Q: The target is a DUF4309 domain-containing protein: MMKLLLVTVFSVISPFSVQPAAPPAAHDLQWTVMEEQMPEITPANDRSETYEQFRTLNGVSLEERKNELLARMGQPSAIKEDPYLGCDEYHFDDVNVGICEDTGMIQYVHVKGFQEHWSLNGTVLPMQIDAIHQALGKPHYVAEDGEVYLRGHYAIKVYMKPGSSEIRGIDLFDETVS

The starting minibinder is: NEIKEEIEKKLKKIEKLLKKIPDSSDKKKAKEALEAIKNADDLSDEELLKLVKKLYRVVIYMMFSNRDQ

Here is the predicted structure of the unmutated complex.
């Protein structure tokens, strides 16, 4: 197994970014080092009963079907192609819902950052990063464009520019989508 | 054989998503990991699937990086 490859994979910031890829030794040092040095993905077991699961974002659940959503929410104001998944994005007053592959399954829920408030599991929160940290604790993964919080297999990503506390938007999605 | 099919399916999804994600340091590292996984000759299918699933998570977290810009 190739140590160089595990270190390359580890660092989405690794010094191995300067090396050409060699055949990987997947479970050996490179991937193991990545997991051990990425504690940001480990669950921050913050015991908040309101947020032990991510059930709804602005009242929409990933477990709803398209028909149930439309019956409850009415007609969307627009249906657009999402920029990455090729799914239909259904736009409502305060929430956008991505539905892929005409299976009727919701793939993600999105709230735009210009809203002053949003809701998580029915609890209204300010659209402010300090309020999110107070409610959710430490993020489980920090990307260049935001912070990811995990509860079970559901994730909340809060989008922010590097070095900014201004929230551009919030997504709810299933991190294990196969 | 089901594991091999799952690996190939996820690799194709990763490639598709990475083409759409704006350039970044995170994207560059994910592309390097993808190539390393594709060139792996000495891994079991179970080991490859674990790596592919991990990479898929990272790529999903990068999805929508220019959202609401």
């Amino acid at each position: 197994m190739m140590k160089l490859l595990l270190v390359t994979v580890f660092s989405v910031i690794s010094p191995f970014s300067v090396q050409p890829a060699a055949p990987p030794a997947a479970h050996d040092l490179q991937w193991t080092v990545m997991e051990e040095q990425m504690p940001e993905i480990t669950p921050a077991n913050d015991r908040s009963e309101t947020y032990e699961q991510f059930r709804t974002l602005n009242g929409v659940s990933l477990e709803e079907r398209k028909n149930e959503l439309l019956a409850r929410m009415g007609q969307p104001s627009a249906i657009k192609e999402d920029p990455y998944l090729g799914c239909d994005e259904y736009h409502f007053d305060d929430v956008n819902v991505g539905i892929c592959e005409d299976t009727g399954m919701i793939q993600y829920v999105h709230v735009k950052g210009f809203q002053e408030h949003w809701s998580l599991n029915g609890t209204v929160l300010p659209m402010q990063i300090d309020a999110i940290h107070q409610a959710l604790g430490k993020p489980h993964y920090v990307a260049e464009d935001g912070e990811v919080y995990l509860r079970g297999h559901y994730a909340i990503k809060v989008y922010m520019k590097p070095g900014s506390s201004e929230i551009r938007g919030i997504d709810l999605f299933d991190e294990t989508v196969s | 054989n089901e594991i091999k099919e799952e690996i190939e399916k996820k690799l194709k999804k990763i490639e598709k998503l990475l083409k759409k994600i704006p350039d970044s340091s995170d994207k560059k590292k994910a592309k390097e990991a993808l190539e390393a996984i594709k060139n792996a000759d000495d891994l079991s299918d179970e080991e490859l699937l674990k790596l592919v699933k991990k990479l898929y998570r990272v790529v999903i977290y990068m999805m929508f990086s220019n959202r609401d810009q």

A: Every structure and change in binding described here is predicted, not measured.

Q: Binder loop residue I21 rests against target Y84. Which binds more strongly, the I21Y variant or the starting design?

A: The starting design is predicted to bind more strongly and remains the template for further mutations. The variant cannot be placed reliably; perhaps tyrosine is too bulky here.

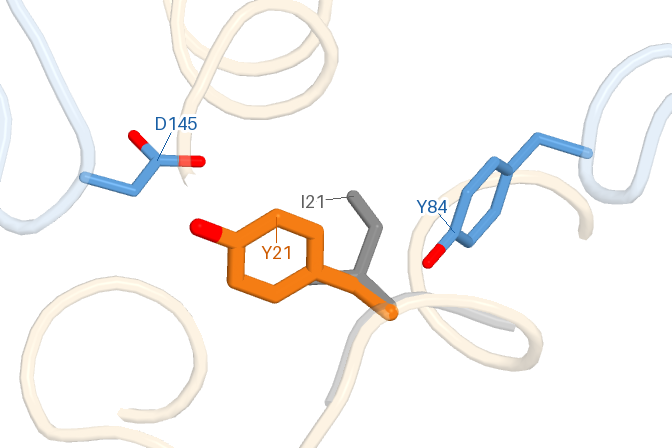
I21Y is overlaid on the earlier pose near target Y84 and D145, with the old side chain gray, the new one orange and target residues blue. Throughout, dashed lines are the polar contacts of just the one model drawn; the description keeps to bonds found in a majority of the models.

Q: Binder loop residue D68 hydrogen-bonds to target H110 and forms a salt bridge with K112. Does D68Y make a weaker binder?

A: No, a stronger one is predicted, and it becomes the template. In a shifted pose, Y68 keeps the hydrogen bond and packs against target Y159 and R168. That packing probably outweighs the lost salt bridges, both its own and that of binder R67 to target D171.

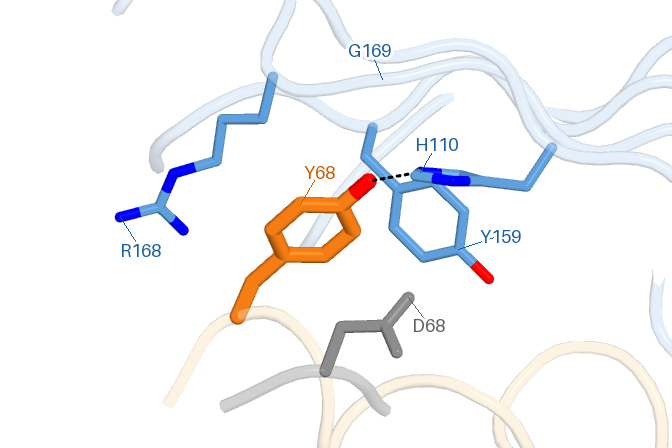
D68Y is shown in the variant's pose with target H110, Y159 and R168.

Q: In the same loop, N66 only grazes target P83. Does N66D leave affinity intact?

A: Yes, predicted affinity is about the same, so the template stays. The pose shifts and D66 merely brushes target D145, so neither residue seems to contribute much here.

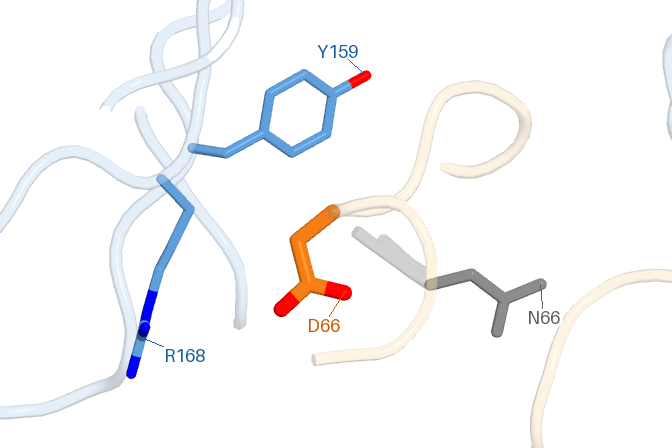
N66D is shown in the variant's pose with target Y159 and R168.

Q: K29, in binder helix 2, has no lasting target contact. Does K29I sacrifice binding strength?

A: Yes, predicted strength falls, and the mutation is dropped. I29 finds no steady partner either, and although the pose shifts, the contacts do not explain the loss.

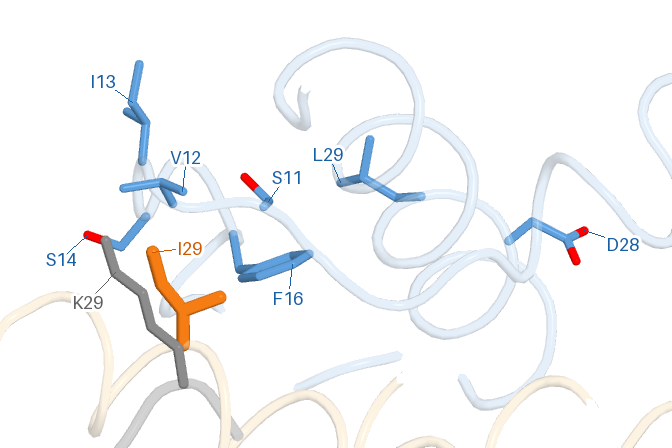
K29I is shown with target residues including I13, F16 and L29.

Q: N39, in the same helix, also lacks a steady partner. Will N39L let the binder engage more strongly?

A: No, about as strongly by prediction, and the template stands. The leucine also stays off the target, which may be why it matters little.

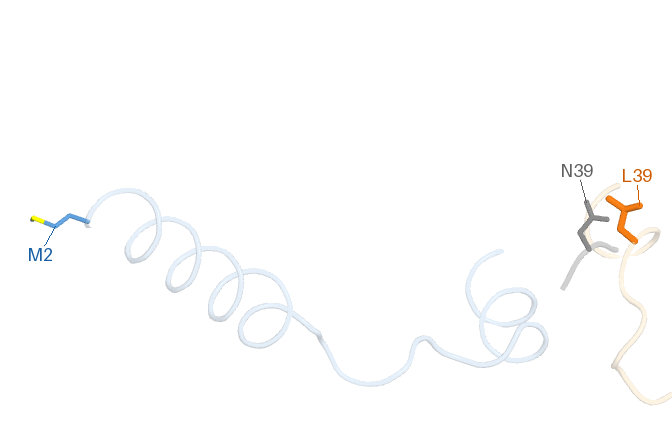
N39L is shown with target M2.

Q: In binder helix 3, E47 makes no steady contact. Y61 lies against target H140, Y141, V148 and F173, hydrogen-bonds to E175, and bonds through its backbone to K157. Might the E47D and Y61D variant bind more poorly?

A: Yes, poorer binding is expected, and neither mutation is kept. No reliable pose emerges. Replacing a ring with a charge in a largely hydrophobic patch is the likelier cause, though the two effects are not separated.

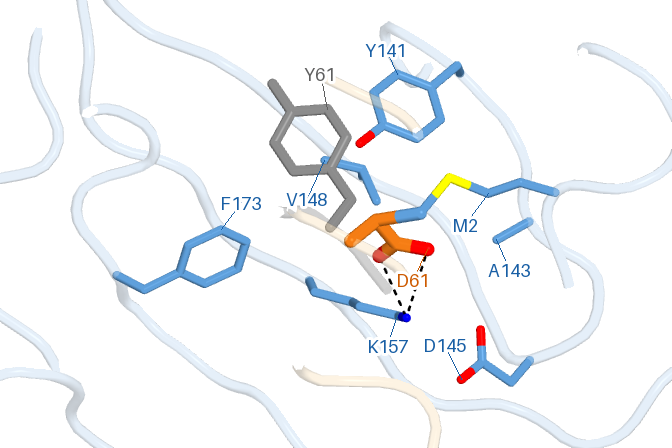
Y61D is shown with target Y141, V148, K157 and F173.

Q: Binder K13 touches target S178, binder I37 has no steady partner, binder L55 grazes target M34, and binder S65 hydrogen-bonds to target D145. How does a variant with K13Q, I37V and L55M in the helices and S65D in the final loop rank against the template?

A: The template is predicted to bind far more strongly and is retained. The variant has no dependable pose. Aspartate might repel target D145, but any of the four mutations could contribute.

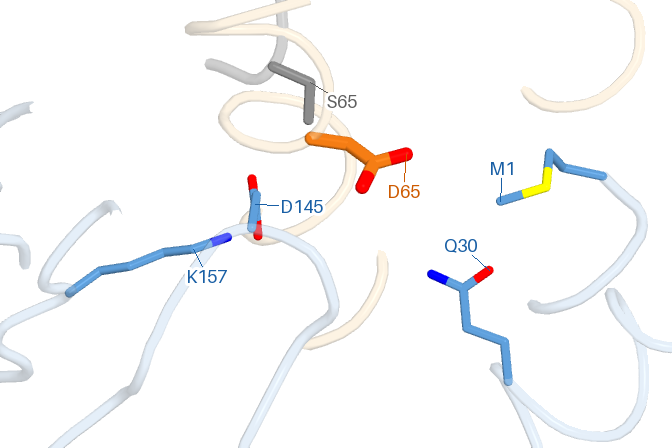
S65D is shown with target D145 and K157.

Q: In binder helix 2, D26 hydrogen-bonds with target E144 despite their like charges, while A36 has no steady contact. Do D26P and A36E together weaken binding?

A: No, predicted binding is essentially unchanged, and the template stays. The pose shifts, P26 leaves target E144, and E36 skims target A26. Relief of charge repulsion may offset the lost hydrogen bonds.

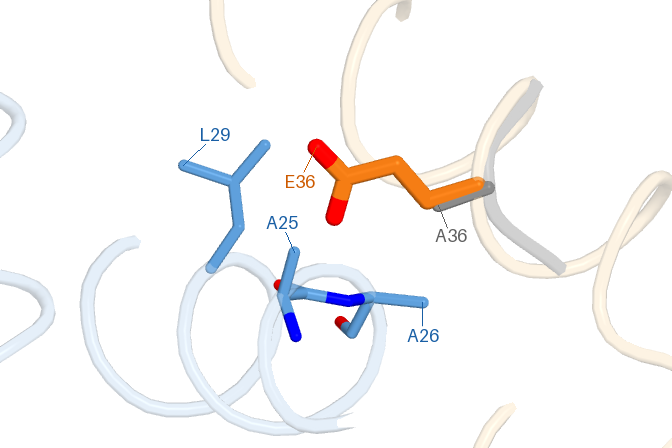
A36E is shown in the variant's pose with target A25, A26 and L29.

Q: Binder loop residue D42 has no steady partner, and R57 in helix 3 leans on target E175. Do D42E and R57K leave affinity as it is?

A: No, predicted affinity actually increases, making this the template. E42 touches target A26 and hydrogen-bonds to its backbone, K57 forms a salt bridge with target E175, and binder I37 now meets target M34. Glutamate's longer reach, lysine's charge pairing or both may be responsible.

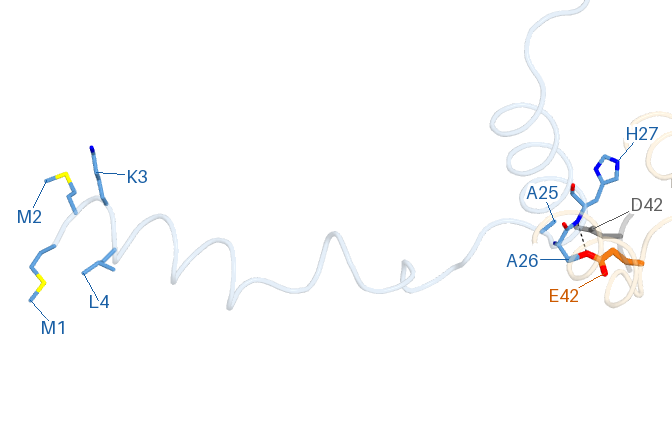
D42E is shown with target A25, A26 and H27.

Q: Binder A36 grazes target Q30, and binder L51 sits against target W31 and M34. Binder Y61 occupies its hydrophobic patch and hydrogen-bonds to target H140 and E175, while binder N66 now contacts target Y84. Do A36L, L51F, Y61F and N66D together sacrifice strength?

A: No, predicted strength improves greatly, and all four enter the template. L36 packs against target V33, M34 and Q37, and F51 against target W31, M34, E35 and M38. F61 gives up the side-chain hydrogen bonds but adds target L150. D66 forms a salt bridge with target R168 and a backbone hydrogen bond to D145.

Broader hydrophobic coverage of the target helix around M34 is a plausible reason. No single mutation can take the credit, and N66D alone makes little difference on an earlier template.

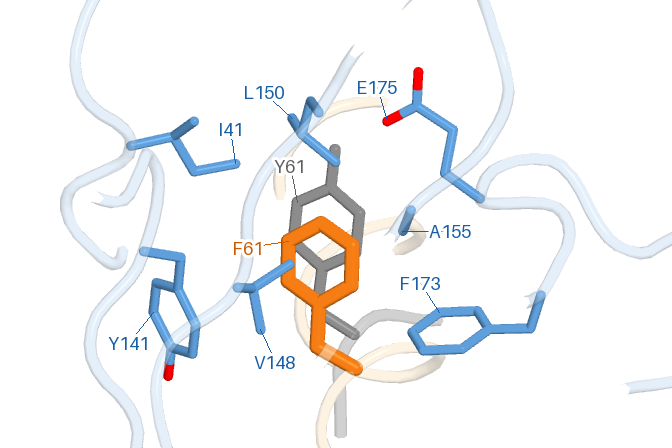
Y61F is shown with target Y141, V148, L150 and F173.

Q: Binder loop residue A40 skims target Q30 and M34, and binder E47 now hydrogen-bonds to target H27 and touches W31. Binder R67 pairs with target E89 and contacts P83, Y84 and H110, while binder Y68 engages target H110 and R168. Will A40H, E47Q, R67H and Y68Q let the binder engage more strongly?

A: No, less strongly by prediction, so the template holds. H40 brushes target Q30, and Q47 keeps its hydrogen bond. Q68 still bonds to target H110 and R168, but H67 retains only a hydrogen bond to target E89. Losing arginine's salt bridge and tyrosine's ring may account for the decline.

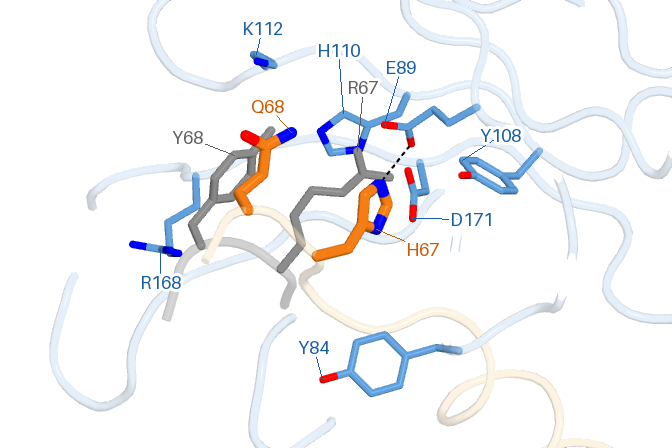
R67H and Y68Q are shown with target Y84, E89, H110, K112 and R168.

Q: I60 in binder helix 3 presses on target F173, and binder E47 meets target H27 and W31. Might a variant with E47Q and I60V bind more poorly?

A: Yes, much poorer binding is expected, and it is set aside. Q47 keeps both partners, and V60 touches target F173 and V177. However, binder F64 loses its contacts with target K157 and F173, and binder S65 its backbone bond to target Y159. The smaller valine may unsettle that loop, though the lost charge at position 47 could also matter.

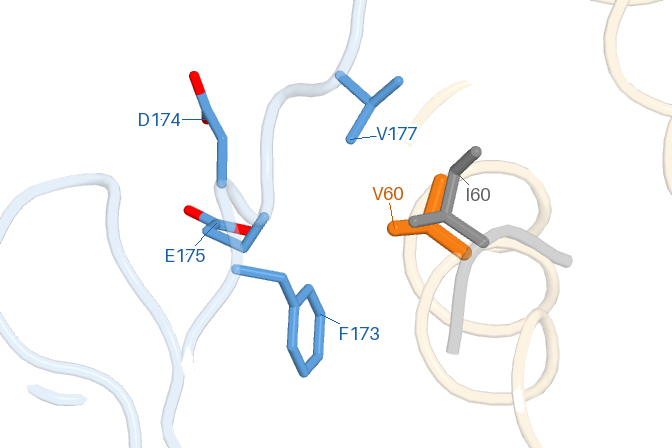
I60V is shown with target F173, E175 and V177.

Q: Binder S65 hydrogen-bonds through its backbone to target Y159. Which binds more strongly, the S65R variant or the template?

A: The template, by a wide predicted margin, so it stays. R65 lies against target Y141, with its backbone bonded to K157 instead. The pose shifts, and binder S25 and D26 lose their hydrogen bonds with target E144. A larger side chain probably does not fit the loop's original seat.

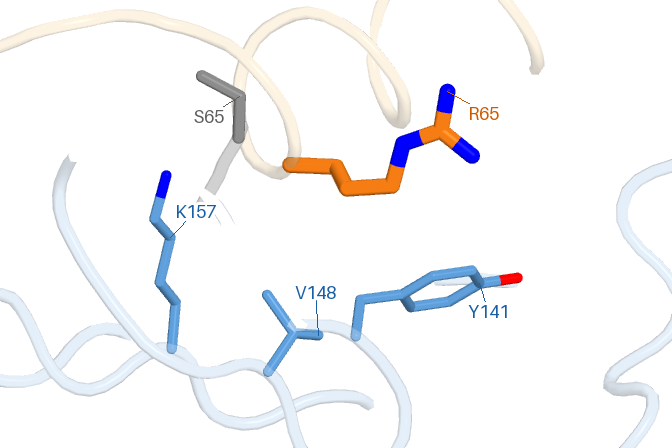
S65R is shown in the variant's pose with target Y141, V148 and K157.

Q: Binder L36 covers target V33, M34 and Q37, and binder S65 has that same backbone bond. Do L36N and S65M make a weaker binder?

A: Yes, a far weaker one is predicted, and neither is kept. With no trustworthy pose, the cause is uncertain: asparagine may forfeit hydrophobic packing, and methionine may crowd the loop.

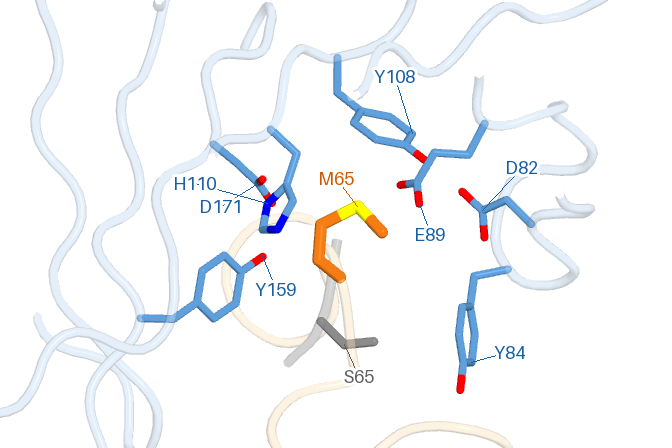
S65M is shown with target Y84, Y108 and Y159.

Q: Binder K57 touches target I41 and forms a salt bridge with E175, while binder S65 bonds to target Y159. Do K57Y and S65V leave affinity intact?

A: No, predicted affinity drops, and the template is unchanged. Y57 only grazes target I41 and E175, and V65 rests on target Y84 without the backbone bond. Losing either polar interaction could explain it.

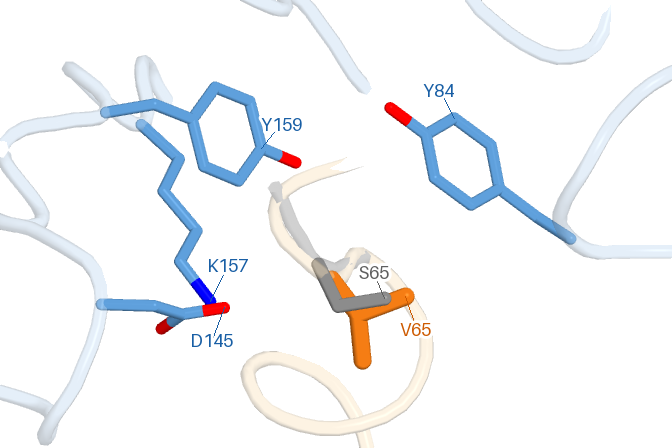
S65V is shown with target Y84, D145, K157 and Y159.

Q: Which design is best overall?

A: The one carrying A36L, D42E, L51F, R57K, Y61F, N66D and D68Y. It is predicted to bind far better than the start, with a confidently modelled interface.

Its sequence is: NEIKEEIEKKLKKIEKLLKKIPDSSDKKKAKEALELIKNADELSDEELLKFVKKLYKVVIFMMFSDRYQ

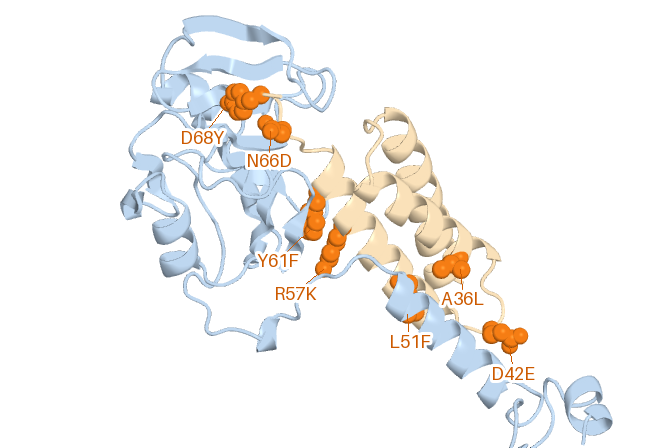
The final complex is shown with the target pale blue, the binder pale orange and side chains that differ from the start as orange spheres.

Q: What does this target want from a binder?

A: The predictions favor hydrophobic side chains on two surfaces: binder L36, I37 and F51 against the target helix around M34, and binder I60 and F61 on the patch around target F173. Around these, they favor binder K57, D66 and R67, opposite in charge to target E175, R168 and E89 respectively. They also favor binder glutamates at 42 and 47 near target A26 and H27, and binder Y68 beside target H110 and R168. Only that tyrosine shows its benefit as a single mutation; the rest is inferred from combinations and contacts.

Binder position 65 appears to need its small serine, since every variant replacing it is predicted to bind worse, although only S65R isolates the effect. The predictions also discourage I21Y and K29I and, less certainly, a charge at binder position 61, a shorter side chain at 60, or removal of the positive charges at 57 and 67.